The binder covers a patch of strands and loops on the catalytic domain of a bacterial L,D-transpeptidase. Two helices lie against the strands, and a C-terminal tail reaches toward the neighboring loops.

Target: MQQRLSDLGYWNGTPDGQYGGLTAQAVMALQKAAGLGRDGVYGPSTRQALKAGVRPVSRIGGTGIEIDKARQLLLVVRGGAVTMVLNTSTGSGQPYTSGGVEYTATTPVGTYSVFRSVDHLDKGPLGDLWRPRYFNGGIAVHGAGSVPGYPASHGCARVTNAAMDMIWATNTMPIGSRVVVY

Starting binder: VIDPEEELRDMPEFMRKMMERAREIIEEAMEKGISLEEFMRRMMELLRQFMQAMAGFGKPHIQ

Computed backbone of the complex, before any changes:
Amino acid sequence: MQQRLSDLGYWNGTPDGQYGGLTAQAVMALQKAAGLGRDGVYGPSTRQALKAGVRPVSRIGGTGIEIDKARQLLLVVRGGAVTMVLNTSTGSGQPYTSGGVEYTATTPVGTYSVFRSVDHLDKGPLGDLWRPRYFNGGIAVHGAGSVPGYPASHGCARVTNAAMDMIWATNTMPIGSRVVVY
Amino acid sequence: VIDPEEELRDMPEFMRKMMERAREIIEEAMEKGISLEEFMRRMMELLRQFMQAMAGFGKPHIQ
């Protein structure tokens, strides 16, 4: 299971034969790609999707990061091919108040470039961001303690802290990387 | 409060990356003969992304 997930691009850390939090995240990403329930539990329908080799296809081609809001997936694309798939949680679409002003928790559609990064916990008024890679004003891809199957952020694309550490270690989205949100 | 030095730390590398992408567009136009319309479209999109990123420096964090 873990090796098959990794072979299809669903990142789950280092396969160790144990069903941990990272494996559940990768299973959830497969479920999202397959249009299944997003519970992170390896059941019969999920096993069938894995056997079938279900994986997302790059929508925009080229090289960079794709953020698929409908599926809540972050895709690493190289030469038009999806090389890695991460579970993500983007803006919830819900109202929130900050500094007495009401906002909508939106991750805006568009094409962006990574222009700023912080190699540590970046403290903010709406919560802390683990090692963020900023692409649109105050909106970044960043590590978080919990990444549910549905959009739950104020606008950032959240990934697990471990996935964000991997992004930094492998230089997956350095300064200048293309980020496309759809 | 954002430290201005920390906020702008990545600016030089961002500038280098944008110039590299501009050079790649120019090289492709010279080597593969892309149309003037396509060349201008790519250059204007690069400028748009540059300007969008410049406006992002100093923006408050969102979580």

Binder residues run from 1 to 63, and every higher number belongs to the target. All structures and outcomes here come from computer prediction, with nothing measured at the bench. Each mutant is compared with the working design, the best one so far.

What happens with Arg9Asn in the first helix and Phe57Met in the tail?

The calculation strongly disfavors the pair. Arg9 hydrogen-bonds to the target's Ser117 backbone, and Phe57 rests on Phe115 and Arg116. The mutant has no reliable placement, so the cost of shortening one side chain cannot be separated from that of removing the other's ring.

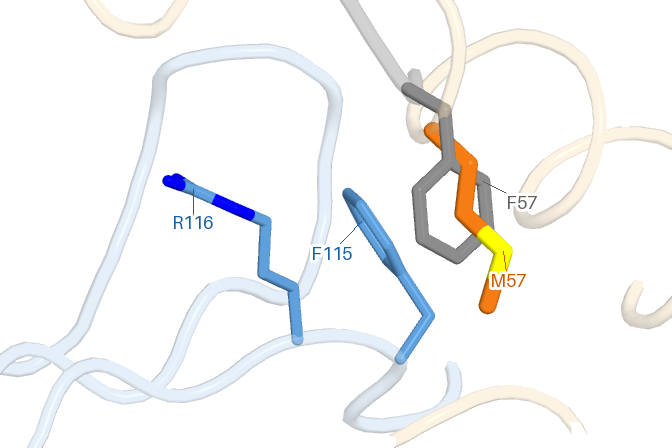
Phe57Met near Phe115 and Arg116, with the old side chain gray, the new one orange and target residues blue. These views use one predicted model apiece and draw its polar contacts as dashes; the text follows the consensus of the predictions, so the two can differ.

How do Glu6Lys and Asp10Asn fare in the first helix?

They are disfavored. Glu6 hydrogen-bonds to the target's His120, while Asp10 bonds to Ser117 and lies against Arg116 and Ile175. Making this face more positive may suit Arg116 poorly, but the mutant's position is too uncertain to tell.

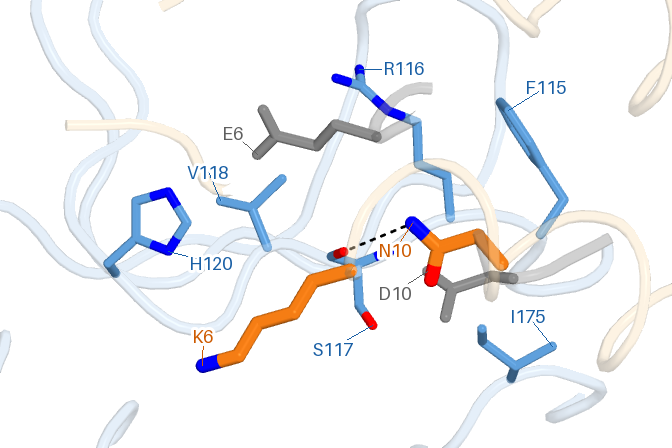
Asp10Asn and Glu6Lys near target residues Arg116, Ser117, His120 and Ile175.

What about Ala53Gly in the second helix, with Gln63Asp at the tail's tip?

This mutant is favored and becomes the working design. Gly53 gives up most of alanine's contact with the target's Phe115. Asp63 turns glutamine's hydrogen bond with Arg158 into a salt bridge, hydrogen-bonds to His142 and His154, and extends the backbone pairing from His154 to Gly155 and Cys156. A short acid plausibly suits this polar, basic pocket, though neither edit is tested alone.

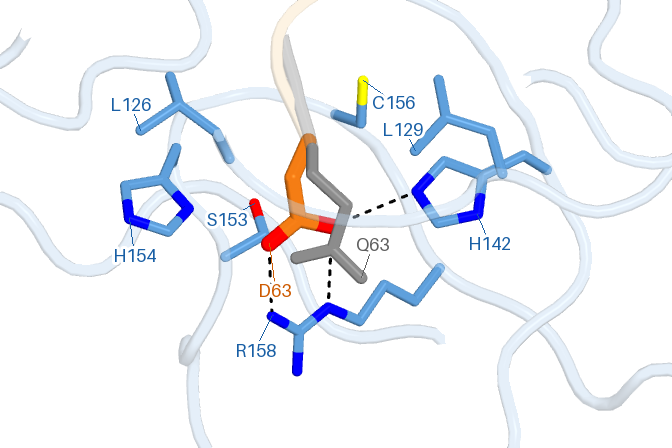
Gln63Asp among target residues His142, His154, Cys156 and Arg158.

How does the design respond to Glu13Leu, Gln52Trp and His61Pro?

The calculation favors the trio, and all three carry forward. Leu13 offers the target's Ile175 a hydrophobic partner in place of an acid. Trp52 still lies on Tyr112 and replaces a hydrogen bond to Asn136 with packing. Pro61 gives up histidine's bonds to the Asp122 and Lys123 backbone and sits against Gly124, Leu129 and Tyr134. Nonpolar contact and a stiffer tail could both contribute.

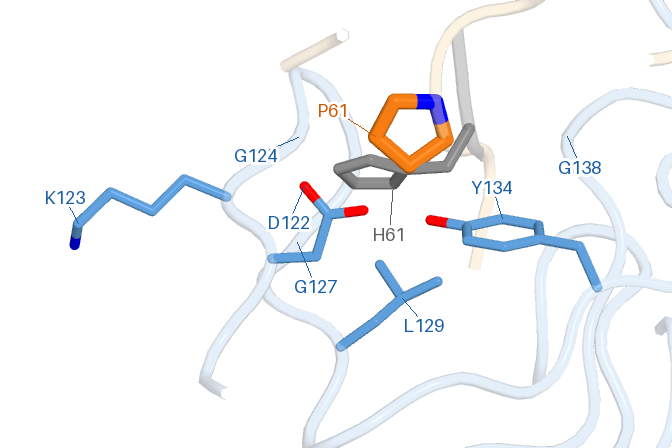
His61Pro beside target residues Asp122, Lys123, Gly124, Leu129 and Tyr134.

What follows from Phe14Tyr and Gln49Met, one in each helix?

The result is strongly disfavored. Tyr14 keeps phenylalanine's contacts with the target's Val114, Phe115 and Ile175, but brings a hydroxyl to a greasy spot. Met49 packs on Thr111 through Ser113 and on Arg178, yet cannot keep glutamine's hydrogen bond to Ser113. Either mismatch could be responsible.

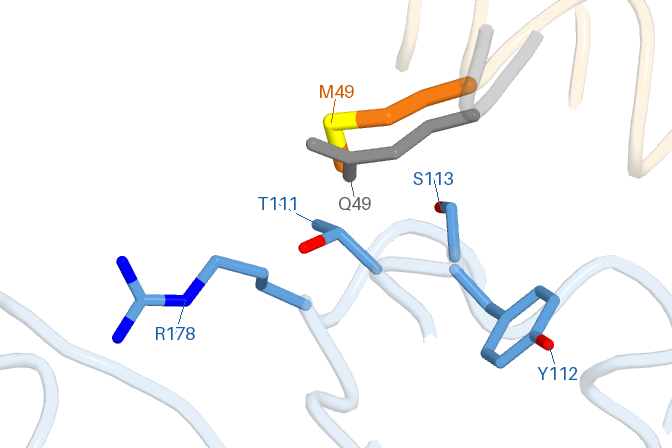
Gln49Met with target residues Thr111, Tyr112, Ser113 and Arg178.

Where do the tail edits Phe57Gly, Ile62Met and Asp63Ile lead?

They lead to a strongly disfavored mutant with no dependable pose. Glycine removes the ring lying on the target's Phe115, methionine replaces a branched side chain beside Gly138 and His154, and isoleucine cannot form aspartate's salt bridge with Arg158. Their separate costs are unknown.

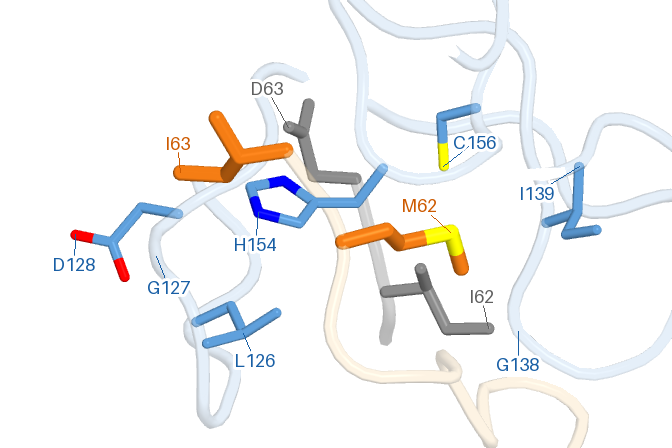
Asp63Ile and Ile62Met near target residues Leu126, Gly138, His154 and Cys156.

What do Leu13Tyr and Ile62Leu do?

The calculation is indifferent, so the working design stays. Tyr13 covers the target's Ile175 as leucine does. Leu62 keeps the backbone bond to Gly138 while trading contact with His154 for Ile139. Both sites seem to allow some variety in hydrophobic shape.

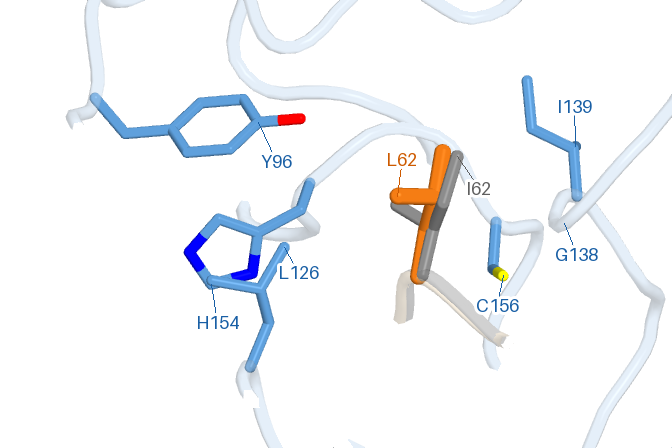
Ile62Leu with target residues Gly138, Ile139 and His154.

How about Arg21Asp in the first helix and Lys59Leu in the tail?

Together they are strongly disfavored. Arg21 hydrogen-bonds to the target's Ser113 and the Gly176 backbone, whereas the short Asp21 makes no lasting contact. Leu59 preserves lysine's backbone bond to Arg116 and its packing on Gly137, which leaves position 21 the likelier cause.

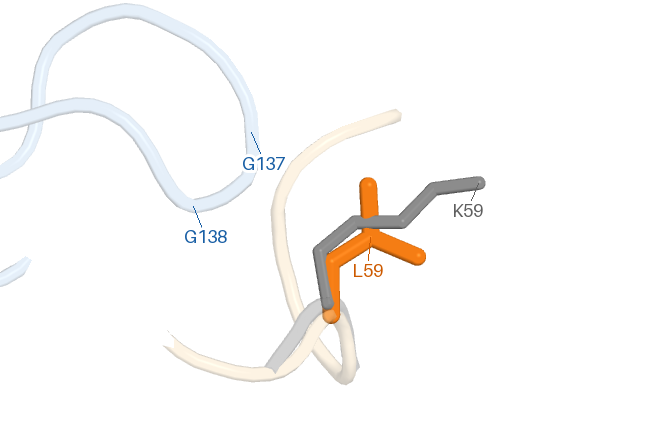
Lys59Leu beside target residues Gly137 and Gly138.

What comes of Val1Ile at the N-terminus and Gly56Pro at the end of the second helix?

The calculation strongly disfavors them and finds no convincing placement. Val1 bonds through its backbone to the target's Asp122 and Lys123, while Gly56 only grazes Phe115 and Gly137. Proline might distort the helix's exit into the tail, but the contacts do not settle this.

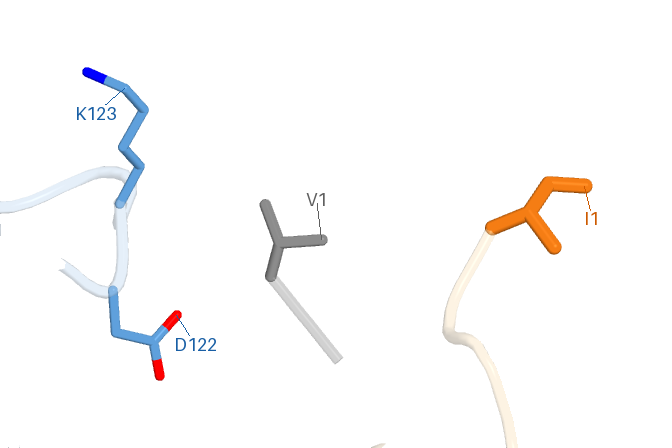
Val1Ile, laid onto the earlier design's pose, near target residues Asp122 and Lys123.

What if Asp10Asn is paired with Glu7Asp?

This mutant is neither favored nor disfavored, and is not kept. Asp7 retains glutamate's salt bridge with the target's Arg116, and Asn10 keeps aspartate's packing and its bond to the Ser117 backbone. That casts suspicion on Glu6Lys in the earlier pairing, although the surrounding design has since changed.

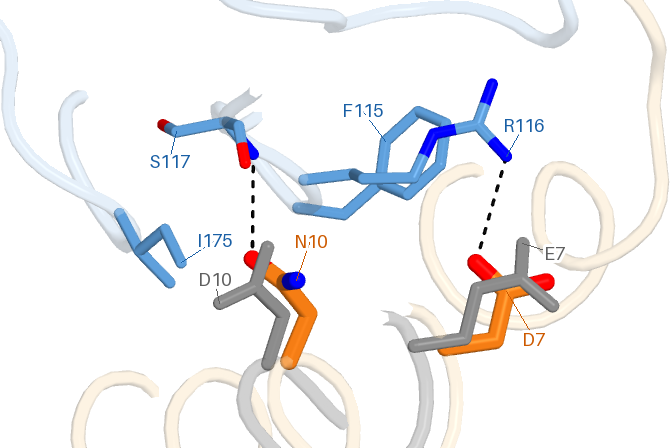
Asp10Asn and Glu7Asp with target residues Arg116, Ser117 and Ile175.

How are Phe14Leu and Pro61Arg received?

They are strongly disfavored, with no trustworthy pose. Leucine may underfill the space Phe14 occupies on the target's Val114, Phe115 and Ile175. Arginine puts a long, charged chain where compact proline meets Leu129 and Tyr134. Either could unseat the binder.

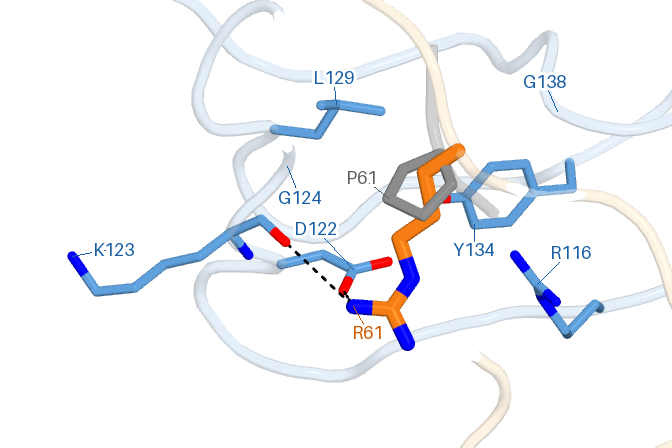
Pro61Arg near target residues Gly124, Leu129 and Tyr134.

What is the effect of Arg21Gln with Trp52Ile?

The pair is favored and joins the working design. Gln21 loses the bond to the target's Ser113 but keeps the one to Gly176, suggesting that a donor able to reach this backbone matters more than positive charge. Ile52 packs on Tyr112 and Asn136 as tryptophan does, with less bulk. No new contact explains the gain.

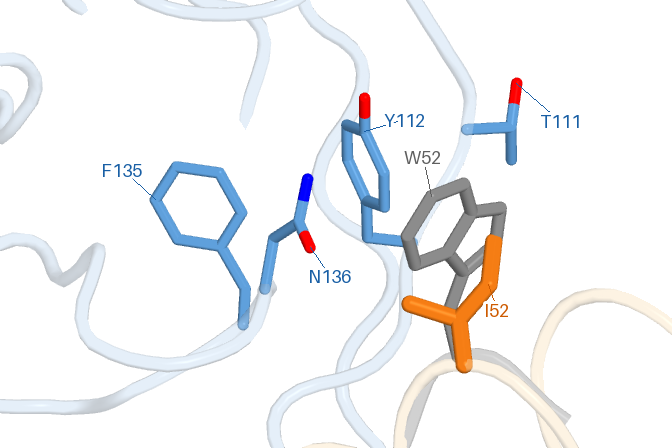
Trp52Ile against target residues Tyr112 and Asn136.

What happens when Met18Asn in the first helix accompanies Phe57Met?

The calculation strongly disfavors this combination. Met18 packs on the target's Ser113 and Gly176, but the shorter, polar Asn18 holds no stable contact. Met57 retains Phe115 and loses Arg116, and Val1's contacts also disappear. Thinner packing at both edited sites is a plausible cause.

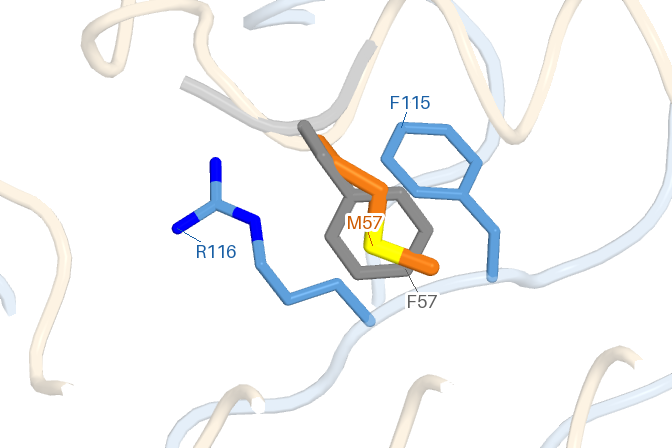
Phe57Met beside target residues Phe115 and Arg116.

How do Lys17Glu, Gly53Tyr and Ile62Val turn out?

They come out strongly disfavored. Glu17 still meets the target's Gly176, Val62 keeps isoleucine's contacts and adds Ile139, and Tyr53 packs on Phe115, which glycine only brushes. Elsewhere, the salt bridge from Glu7 to Arg116 is lost. The large tyrosine may shift the helices, though reversing the charge at 17 could also matter.

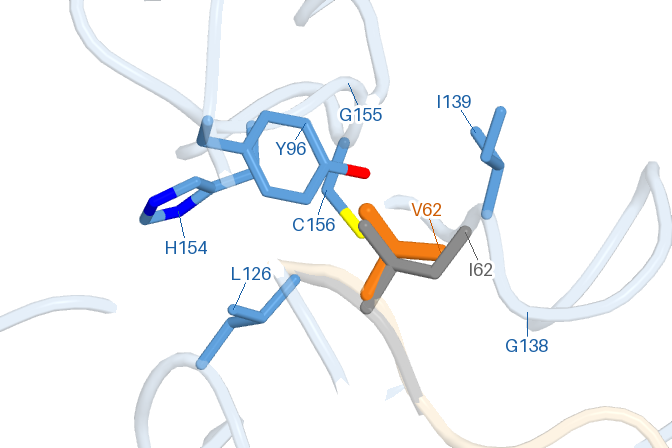
Ile62Val among target residues Gly138, Ile139 and His154.

What about Glu45Ile in the second helix, together with Phe57Met?

This mutant is disfavored. Ile45 packs on the target's Thr111, which glutamate hardly reaches, while Met57 again touches only Phe115. Every mutant replacing Phe57 is disfavored, suggesting that its ring matters, although it never changes alone.

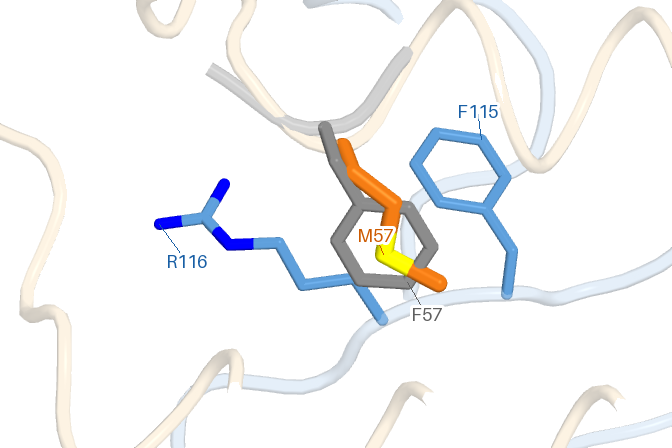
Phe57Met with target residues Phe115 and Arg116.

What do Glu45Ser and the tail edit Pro60Ala bring?

The calculation rates them about level with the working design, which stays. Before and after, position 45 only skims the target's Thr111 and position 60 only skims Gly138, so both appear peripheral.

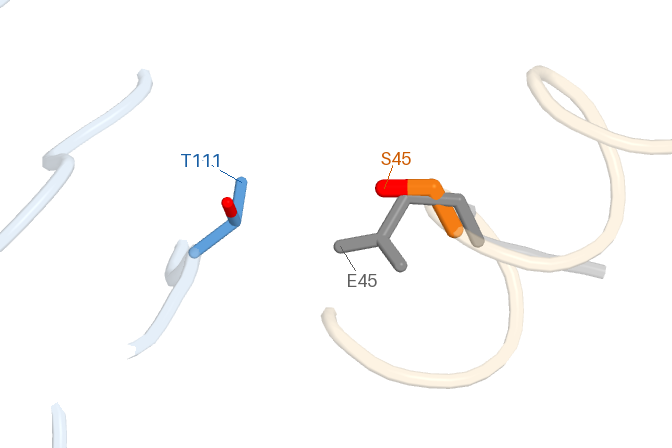
Glu45Ser near target residue Thr111.

The best design overall carries Glu13Leu, Arg21Gln, Gln52Ile, Ala53Gly, His61Pro and Gln63Asp. The calculation strongly favors it over the start and models its interface with confidence.

Final binder: VIDPEEELRDMPLFMRKMMEQAREIIEEAMEKGISLEEFMRRMMELLRQFMIGMAGFGKPPID

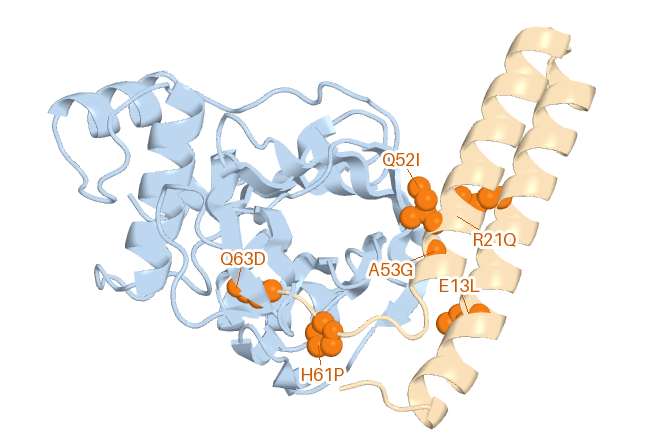
The final complex, with the target pale blue, the binder pale orange and side chains that differ from the start as orange spheres.

So what does this target want from a binder?

Since the edits come in groups, individual preferences remain inferences. The predictions favor a hydrophobic center, with Phe14 and Phe57 on the target's Phe115, Met18 beside Ser113, leucine or tyrosine at 13 over Ile175, and Ile52 on Tyr112. Around it, they favor Gln21 bonding to the Gly176 backbone, Gln49 to Ser113, Glu6 to His120, and an acid at 7 facing Arg116. In the tail, they favor compact Pro61, a side chain such as isoleucine or leucine at 62 with its backbone paired to Gly138, and Asp63 among His142, His154 and Arg158.

The predictions argue against replacing either phenylalanine, putting short polar residues at 18 or 21, or making 63 nonpolar. More tentatively, they discourage bulk at 53 and proline at 56, while leaving room for variation at 45 and 60.